# Side-chain swaps in a nanobody against a thiamine-binding protein domain

The target was a thiamine-binding protein domain-containing protein from Alphaproteobacteria, possibly a single domain of it: MKVELIIPALDNDGSDNSAVIEAAIKSFCKLYGGATVYEASGYWVNDAGHLYEDAVKVLVSAATKKEEAKEQLRGLAREVLAVTDQEAVFLSVGGEAEIIE

The starting binder was a nanobody (VHH): EVQLLESGGGLVQPGGSLRLSCAASGFTFSKGSMSWVRQAPGKGPEWVSAIDHSGGTTDYADSVKGRFTISRDNSKNTLYLQMNSLRAEDTAVYYCAKDFFIYVNDGDYRGQGTLVTVSS

Folding the sequences together gives this model.
């Protein structure tokens, strides 16, 4: 099944997340045997109705054991939260999306 | 500057127990993942265990699963390794290391190490 993790290219203060993304890529390689990474744009609308765009990196791989992959990816998402100013991190396992806060 | 100081090693009989400690400074300990690495005489380094920033996720080498327990106390900036059912092959210098993430265990920051000798 597919596993996905989304990390913004920049933190909210404009600082560069490349070290975080590199560490996440290495984690995917250890956990899942590799990673495919692509760039995307994330869009959201704030409470005032303003549209915002962020550049993101989407990390993709494959796992064979769904519950094990969920546990591993939740752990990695928490580590991303710990070293960034993000309030939440998006992940997906087998098409089931989860937001870690 | 990152500083790591290992302690708690010593001579112990097979089947015995030891608890290693690692005092950390020079970084925000509660945001860093940590690991234990050991090096037996004449051999290369061997990863032993790792723990994430909060202690919520742990991982172990197969050779120590069920016998060793990694833990941390973020209020004391201290990493621990509880070693039970020790065997002669556990004889090594044990180092703690700071990692970026728990699954990225090639960190360059190590202390001087603490020697564990398991002998009859």
């Amino acid at each position: 099944m597919k596993v996905e993790l989304i990390i913004p290219a920049l933190d909210n203060d404009g600082s560069d997340n490349s070290a975080v993304i590199e560490a996440a890529i290495k984690s995917f390689c250890k956990l899942y045997g590799g990673a495919t990474v692509y760039e995307a744009s994330g869009y959201w609308v704030n409470d005032a109705g303003h549209l915002y765009e962020d550049a993101v990196k989407v990390l993709v791989s494959a796992a064979t054991k769904k519950e094990e992959a969920k546990e591993q990816l939740r752990g990695l998402a928490r580590e991303v939260l710990a070293v960034t100013d993000q309030e939440a991190v998006f992940l997906s396992v087998g098409g089931e999306a989860e937001i870690i806060e | 500057e990152v500083q790591l100081l290992e302690s708690g090693g010593g001579l112990v009989q097979p089947g015995g127990s030891l608890r290693l400690s690692c005092a950390a400074s020079g970084f925000t300990f509660s945001k860093g993942s940590m690991s234990w690495v050991r090096q037996a005489p004449g051999k290369g380094p061997e990863w032993v265990s790792a723990i994430d920033h909060s202690g919520g996720t742990t991982d172990y080498a197969d050779s120590v699963k069920g016998r060793f327990t990694i833990s941390r106390d973020n209020s004391k900036n201290t990493l621990y390794l509880q070693m039970n059912s020790l065997r002669a092959e556990d004889t090594a210098v044990y180092y703690c290391a700071k990692d970026f993430f728990i699954y990225v265990n090639d960190g360059d920051y190590r202390g001087q190490g603490t020697l564990v000798t398991v002998s009859s």

The site lay on two helical stretches of the target, A19 to L31 and G75 to V83, where small and branched nonpolar residues sat beside the charged K26, K30, R78 and E79. The binder's CDR3 loop spanned both stretches, while CDR1 and CDR2 approached around target E79. Residues are numbered sequentially along each chain, not by an antibody scheme. Every structure and binding effect described here was computed rather than measured.

Each round was made from, and compared with, the best design so far, called the baseline.

## Round 1: G32->Y

The CDR1 swap G32->Y greatly improved predicted binding. Glycine had made no consistent contact, whereas tyrosine rested against target V83. Nearby, binder K31 gained contact with target A82, and binder F100 and F101 reached target V83 and V20, respectively. The added nonpolar burial probably outweighed the loss of a hydrogen bond from binder S33 to target E79. Y32 was carried forward.

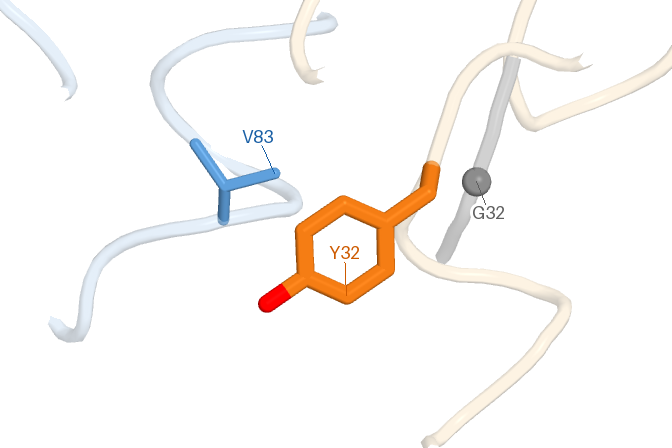
G32->Y is shown beside target V83, with the old residue in gray, the new in orange and the target in blue. Dashes in these pictures mark polar contacts in a single prediction; the text goes by what most predictions agree on, which may be fewer bonds.

## Round 2: D52->Q/F100->M/V104->T

With D52->Q/F100->M/V104->T, the modelled interaction got stronger. In CDR2, D52 had only grazed target E79, but glutamine lay against it and hydrogen-bonded to both E79 and the target's G75 backbone. Binder S33 also recovered its bond to E79.

In CDR3, methionine kept target A19, A23 and V83 but lost V20, while threonine met target A23 and K26 as valine had. Replacing an acid near E79 with a neutral hydrogen-bond donor is a plausible explanation, although no swap was isolated. All three entered the baseline.

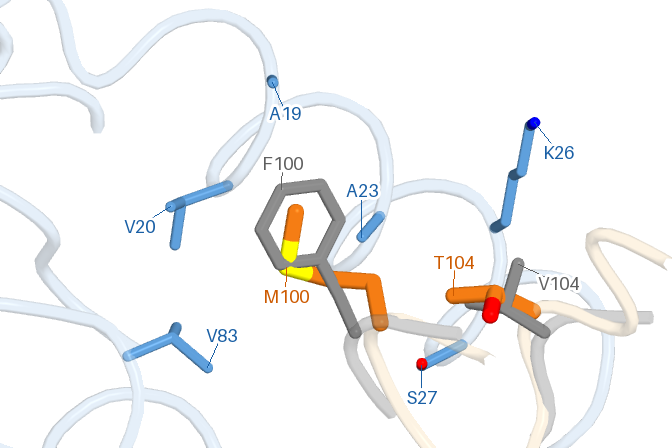
F100->M/V104->T is shown with target A19, V20, A23, K26, S27 and V83.

## Round 3: F101->K/T104->I

Predicted binding was sharply reduced by F101->K/T104->I. Binder F101 had sat between the helices, against target A23, A24, L76, E79, V80 and V83, and binder T104 had touched target A23 and K26. The variant could not be placed reliably, so its contacts were unknown. Burying a lysine in such nonpolar surroundings would probably be costly, though the isoleucine may have contributed.

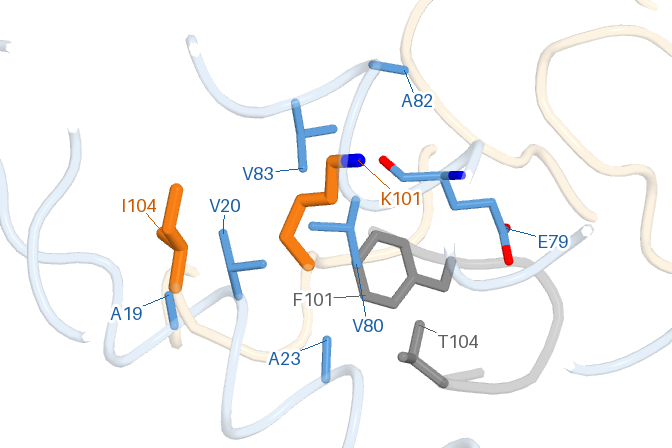
F101->K/T104->I is overlaid on the baseline pose near target V20, A23, E79, V80 and V83.

## Round 4: Y32->S/Q52->K/H53->R

The combination Y32->S/Q52->K/H53->R was predicted to be very harmful. Binder Y32 had covered target V83, Q52 had bonded to target G75 and E79, and H53 had lain along target R78, E79 and A82. No dependable arrangement emerged for the variant. Serine offers little surface for burial, and the new positive charges might have repelled target R78, but these effects could not be separated.

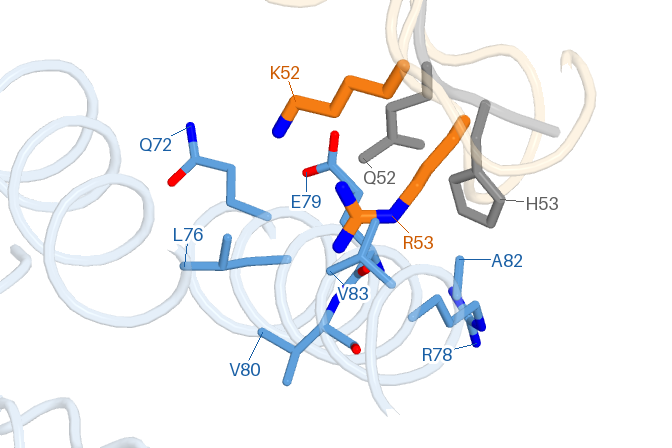
Q52->K/H53->R is superimposed on the baseline pose near target L76, R78, E79 and A82.

## Round 5: Q52->E/H53->R/T104->S

The modelled interaction weakened with Q52->E/H53->R/T104->S. Glutamate lost glutamine's hydrogen bonds and only brushed target E79, as might be expected of like charges. Arginine kept only target A82, and serine only target A23. Binder K31 and Y32 also lost their contacts with target A82 and V83, and a salt bridge from binder D106 to target K26 disappeared. The losses thus extended across all three binder loops.

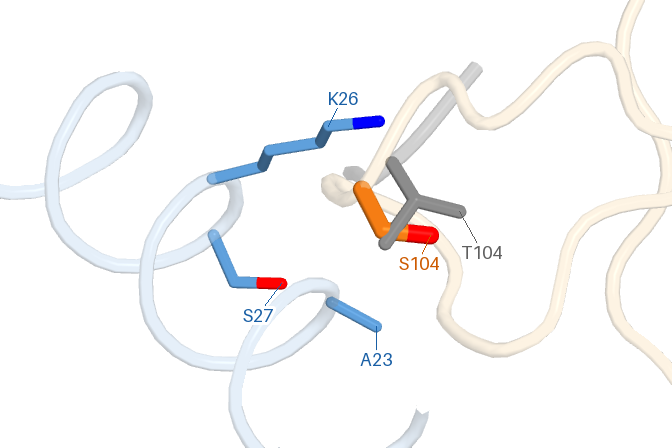
T104->S is shown beside target A23, K26 and S27.

## Round 6: H53->Y/M100->V/I102->N

H53->Y/M100->V/I102->N greatly reduced predicted binding. In the baseline, H53 had met target R78, E79 and A82, M100 had covered target A19, A23 and V83, and the backbone of I102 had hydrogen-bonded to target E79. The variant's position was uncertain. Valine's shorter reach or asparagine's effect on loop shape could have mattered, but neither was tested alone.

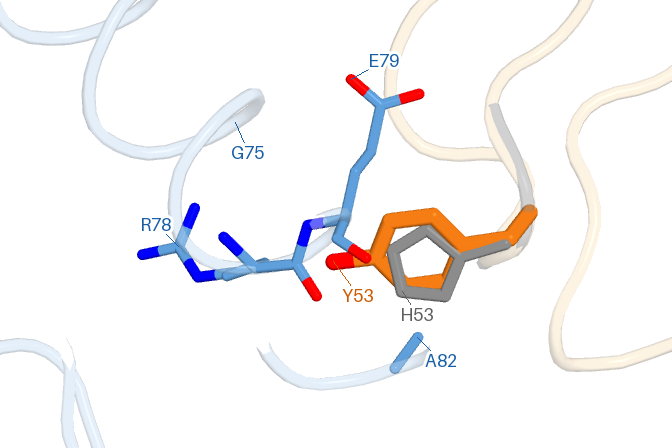
H53->Y is laid over the baseline pose with target G75, R78, E79 and A82.

## Round 7: S33->A/T104->S

The pair S33->A/T104->S was predicted to be helpful. Alanine gave up the CDR1 serine's hydrogen bond to target E79 and scarcely touched that residue. Serine at binder position 104 kept target A23 but lost K26. These lost contacts do not explain the improvement. Both swaps joined the baseline.

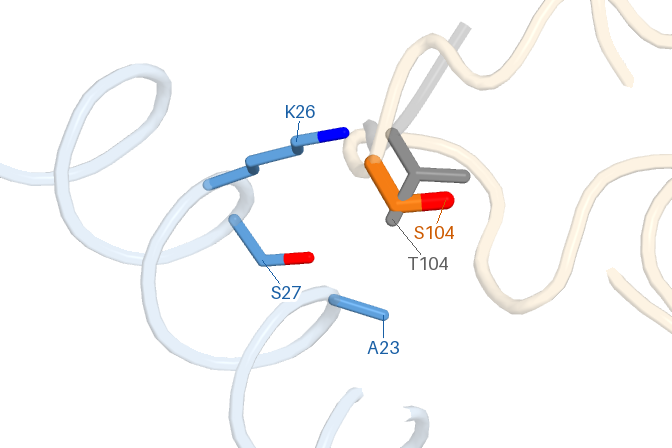
T104->S appears with target A23, K26 and S27.

## Round 8: I102->R

After the CDR3 swap I102->R, the modelled interaction was much weaker. Isoleucine had bonded to target E79 through its backbone, and the arginine variant had no reliable placement. A positive charge near a glutamate can look attractive, but a backbone bond depends on loop geometry, which isoleucine may have supported.

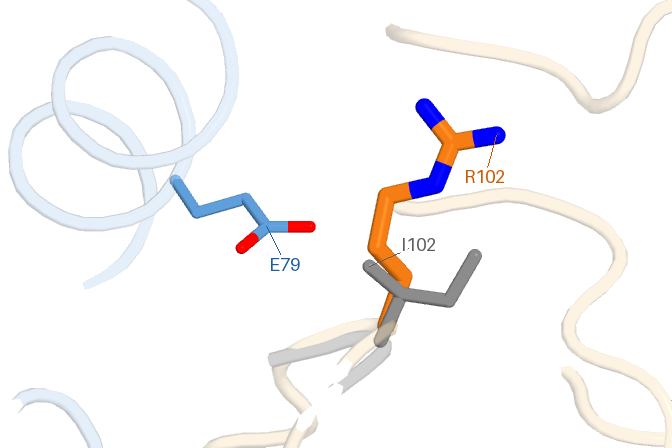
I102->R is shown near target E79.

## Round 9: F101->I

Predicted binding fell steeply with F101->I. The binder's phenylalanine had bridged target V20, A23 and A24 on one helix and L76, E79, V80 and V83 on the other. No trustworthy contacts could be assigned to isoleucine. Since it too is nonpolar, the result suggested that the site favored the ring's size and flat shape as well as its hydrophobicity.

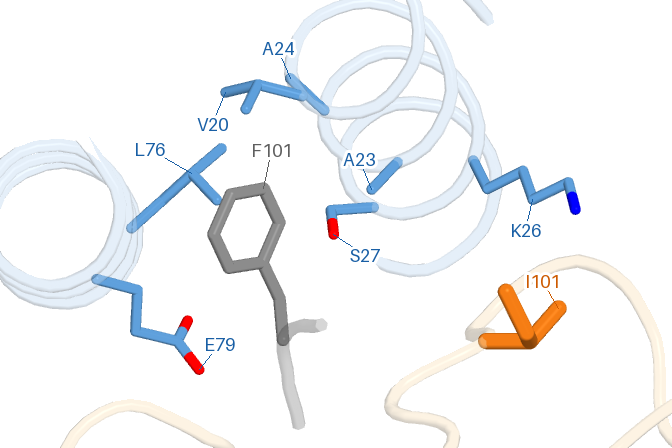
F101->I is overlaid on the baseline pose among target V20, A23, A24, L76 and E79.

## Round 10: K31->Y/H53->Y

Together, K31->Y/H53->Y were predicted to be strongly harmful. Both original binder residues had touched target A82, and H53 had also met target R78 and E79. The new complex could not be modelled with confidence. Two bulky rings may have crowded the same end of the helix, though either swap could have been responsible.

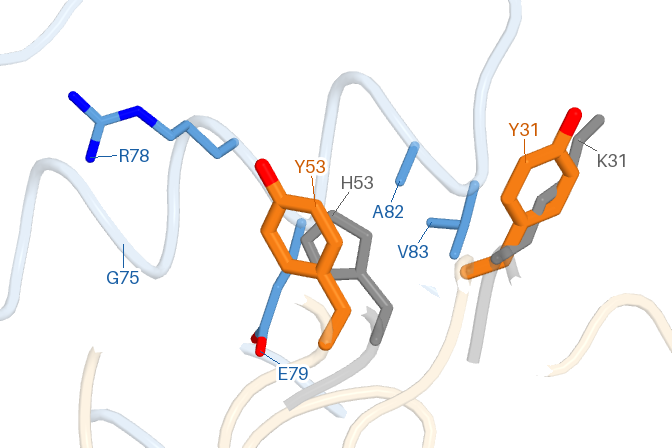
K31->Y/H53->Y is shown with target G75, R78, E79, A82 and V83.

## Round 11: I102->K

I102->K made the modelled interaction far weaker. The variant lacked a well-defined binding position, so the original backbone bond to target E79 could not be confirmed. As with arginine, a long, flexible, positive side chain appeared to be a poor substitute for compact, branched isoleucine.

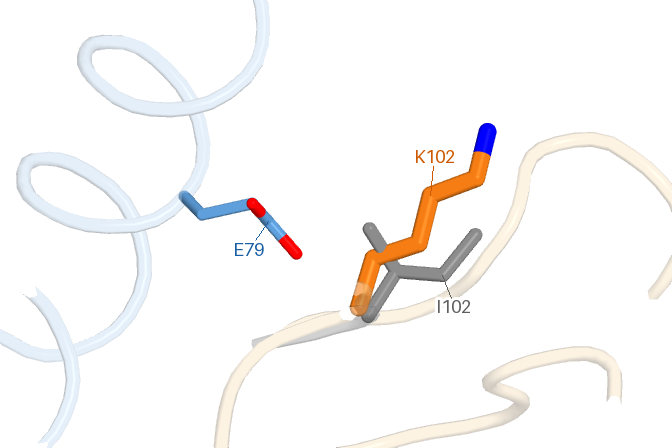
I102->K appears beside target E79.

## Round 12: F101->L

The swap F101->L greatly reduced predicted binding. Phenylalanine had reached both target helices, whereas the leucine variant could not be positioned reliably. Leucine branches differently from isoleucine yet fared similarly, supporting the inference that a smaller aliphatic group could not fill the ring's place.

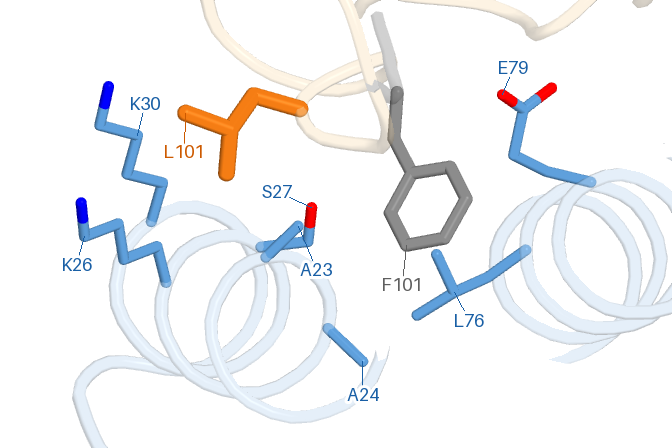
F101->L is shown among target A23, A24, S27, L76 and E79.

## Round 13: H53->A/F101->Y/Y103->T

A large drop in predicted binding followed H53->A/F101->Y/Y103->T. The swaps removed the binder's histidine ring from target R78, E79 and A82, added a hydroxyl to the ring between the helices, and shortened the residue lying against target S27, K30 and L31. Any of these could have been costly, and no credible model of the complex was available to distinguish them.

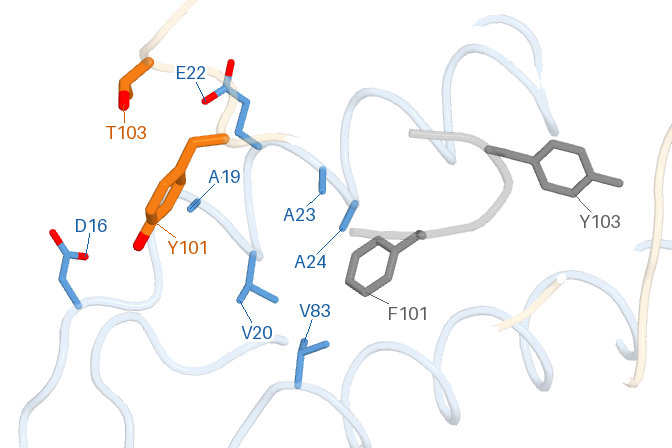
F101->Y/Y103->T is superimposed on the baseline pose near target A19, V20, A23, A24 and V83.

## Round 14: H53->Q

On its own, H53->Q reduced predicted binding. Glutamine kept target E79 and A82 but exchanged histidine's packing against target R78 for a hydrogen bond to that residue's backbone. Binder Q52 also regained a bond to target E79 that the baseline by then lacked. The ring's broad contact was apparently worth more than these bonds, perhaps because polar groups must shed water to form them.

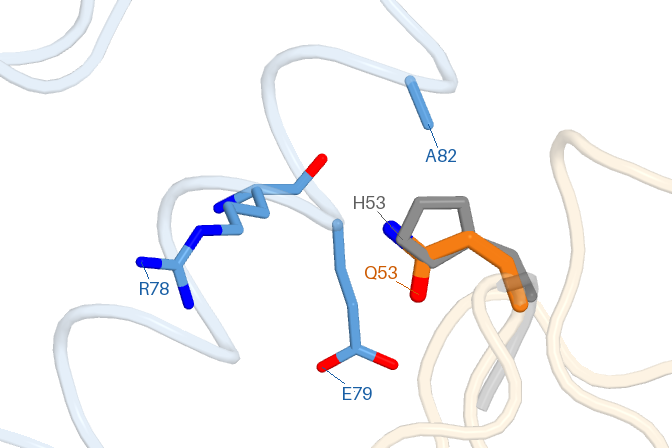
H53->Q is shown against target R78, E79 and A82.

## Round 15: H53->Y/M100->Y

Predicted binding was essentially unchanged by H53->Y/M100->Y. Each tyrosine reproduced its predecessor's contacts, Y53 with target R78, E79 and A82, and Y100 with target A19, V20, A23 and V83. Tyrosine could therefore be accommodated at binder position 53, at least alongside Y100. That cast suspicion on its companion swaps in rounds 6 and 10, without proving them responsible. The baseline was retained.

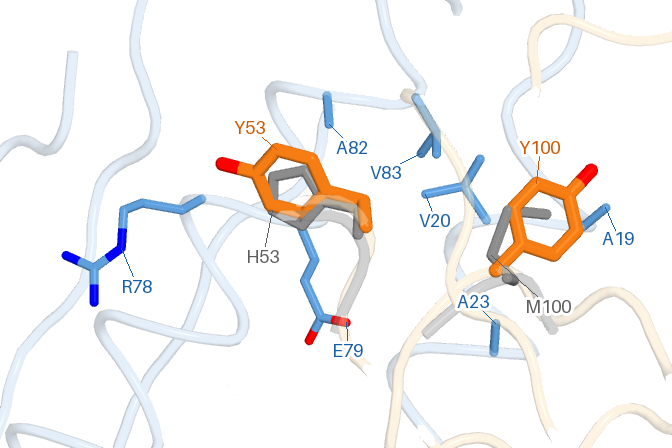
H53->Y/M100->Y appears with target A19, V20, A23, R78, E79, A82 and V83.

## Round 16: Y103->D

The CDR3 swap Y103->D was predicted to be highly harmful. Tyrosine had rested along target S27, K30 and L31, and the variant's placement was unresolved. Aspartate might in principle pair with target K30, but any such attraction apparently could not replace a ring covering leucine and the nonpolar part of lysine.

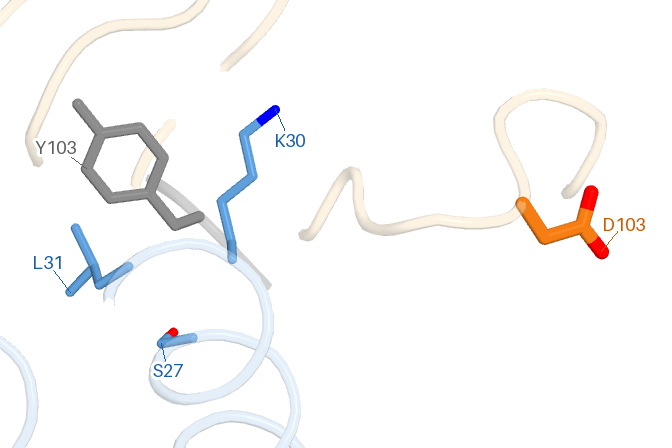
Y103->D is laid over the baseline pose beside target S27, K30 and L31.

## Round 17: I102->L/D106->P

With I102->L/D106->P, the modelled interaction became much weaker. Binder I102 had supplied the backbone bond to target E79, while binder D106 had only skimmed target K26 in this baseline. The variant gave no dependable geometry. Leucine moves the side-chain branch and proline restricts the backbone, so either might have reshaped CDR3.

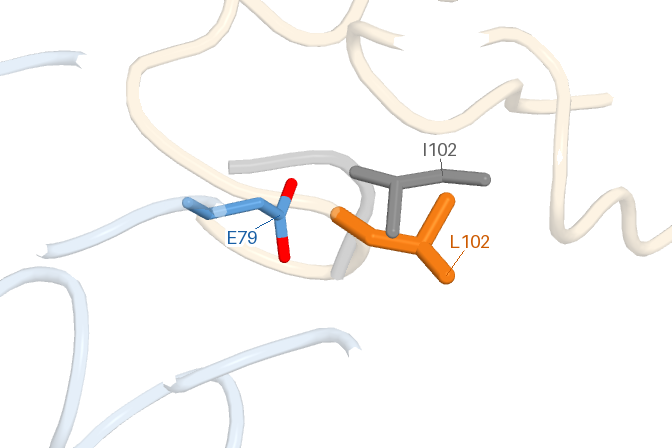
I102->L is shown next to target E79.

## The resulting design and the target's preferences

The best design overall came from round 7: EVQLLESGGGLVQPGGSLRLSCAASGFTFSKYAMSWVRQAPGKGPEWVSAIQHSGGTTDYADSVKGRFTISRDNSKNTLYLQMNSLRAEDTAVYYCAKDMFIYSNDGDYRGQGTLVTVSS

It carried G32->Y/S33->A/D52->Q/F100->M/V104->S. Its predicted binding was greatly improved over the start, and its interface was modelled with confidence.

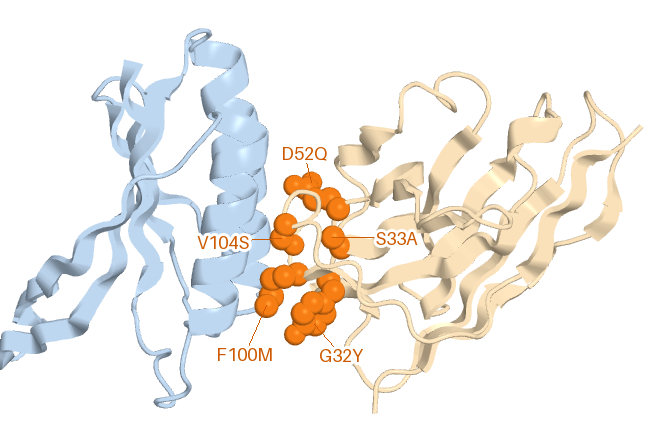
The whole final complex is shown with the target in pale blue, the binder in pale orange and the side chains that differ from the start as orange spheres.

The predictions favored a binder built around F101, whose ring spanned the nonpolar surface between the target helices. Beside it, they favored I102, with its backbone bonded to target E79, and the aromatic Y103 against target S27, K30 and L31. In CDR1, tyrosine at position 32 covered target V83 and gave the only predicted gain traceable to a single swap.

In CDR2, the preferred arrangement was a neutral hydrogen-bond donor, glutamine, at position 52 and a ring at position 53 along target R78, E79 and A82. Binder position 100 accommodated methionine or an aromatic residue, and the small A33 and S104 were favored as a pair.

The predictions argued against aliphatic replacements for binder F101, positive charges at 102, aspartate at 103 and glutamine at 53. Less directly, they also disfavored lysine at 101 and an acid at 52. Overall, they favored well-fitted rings over the target's nonpolar surface, and extra hydrogen bonds alone did not ensure stronger predicted binding.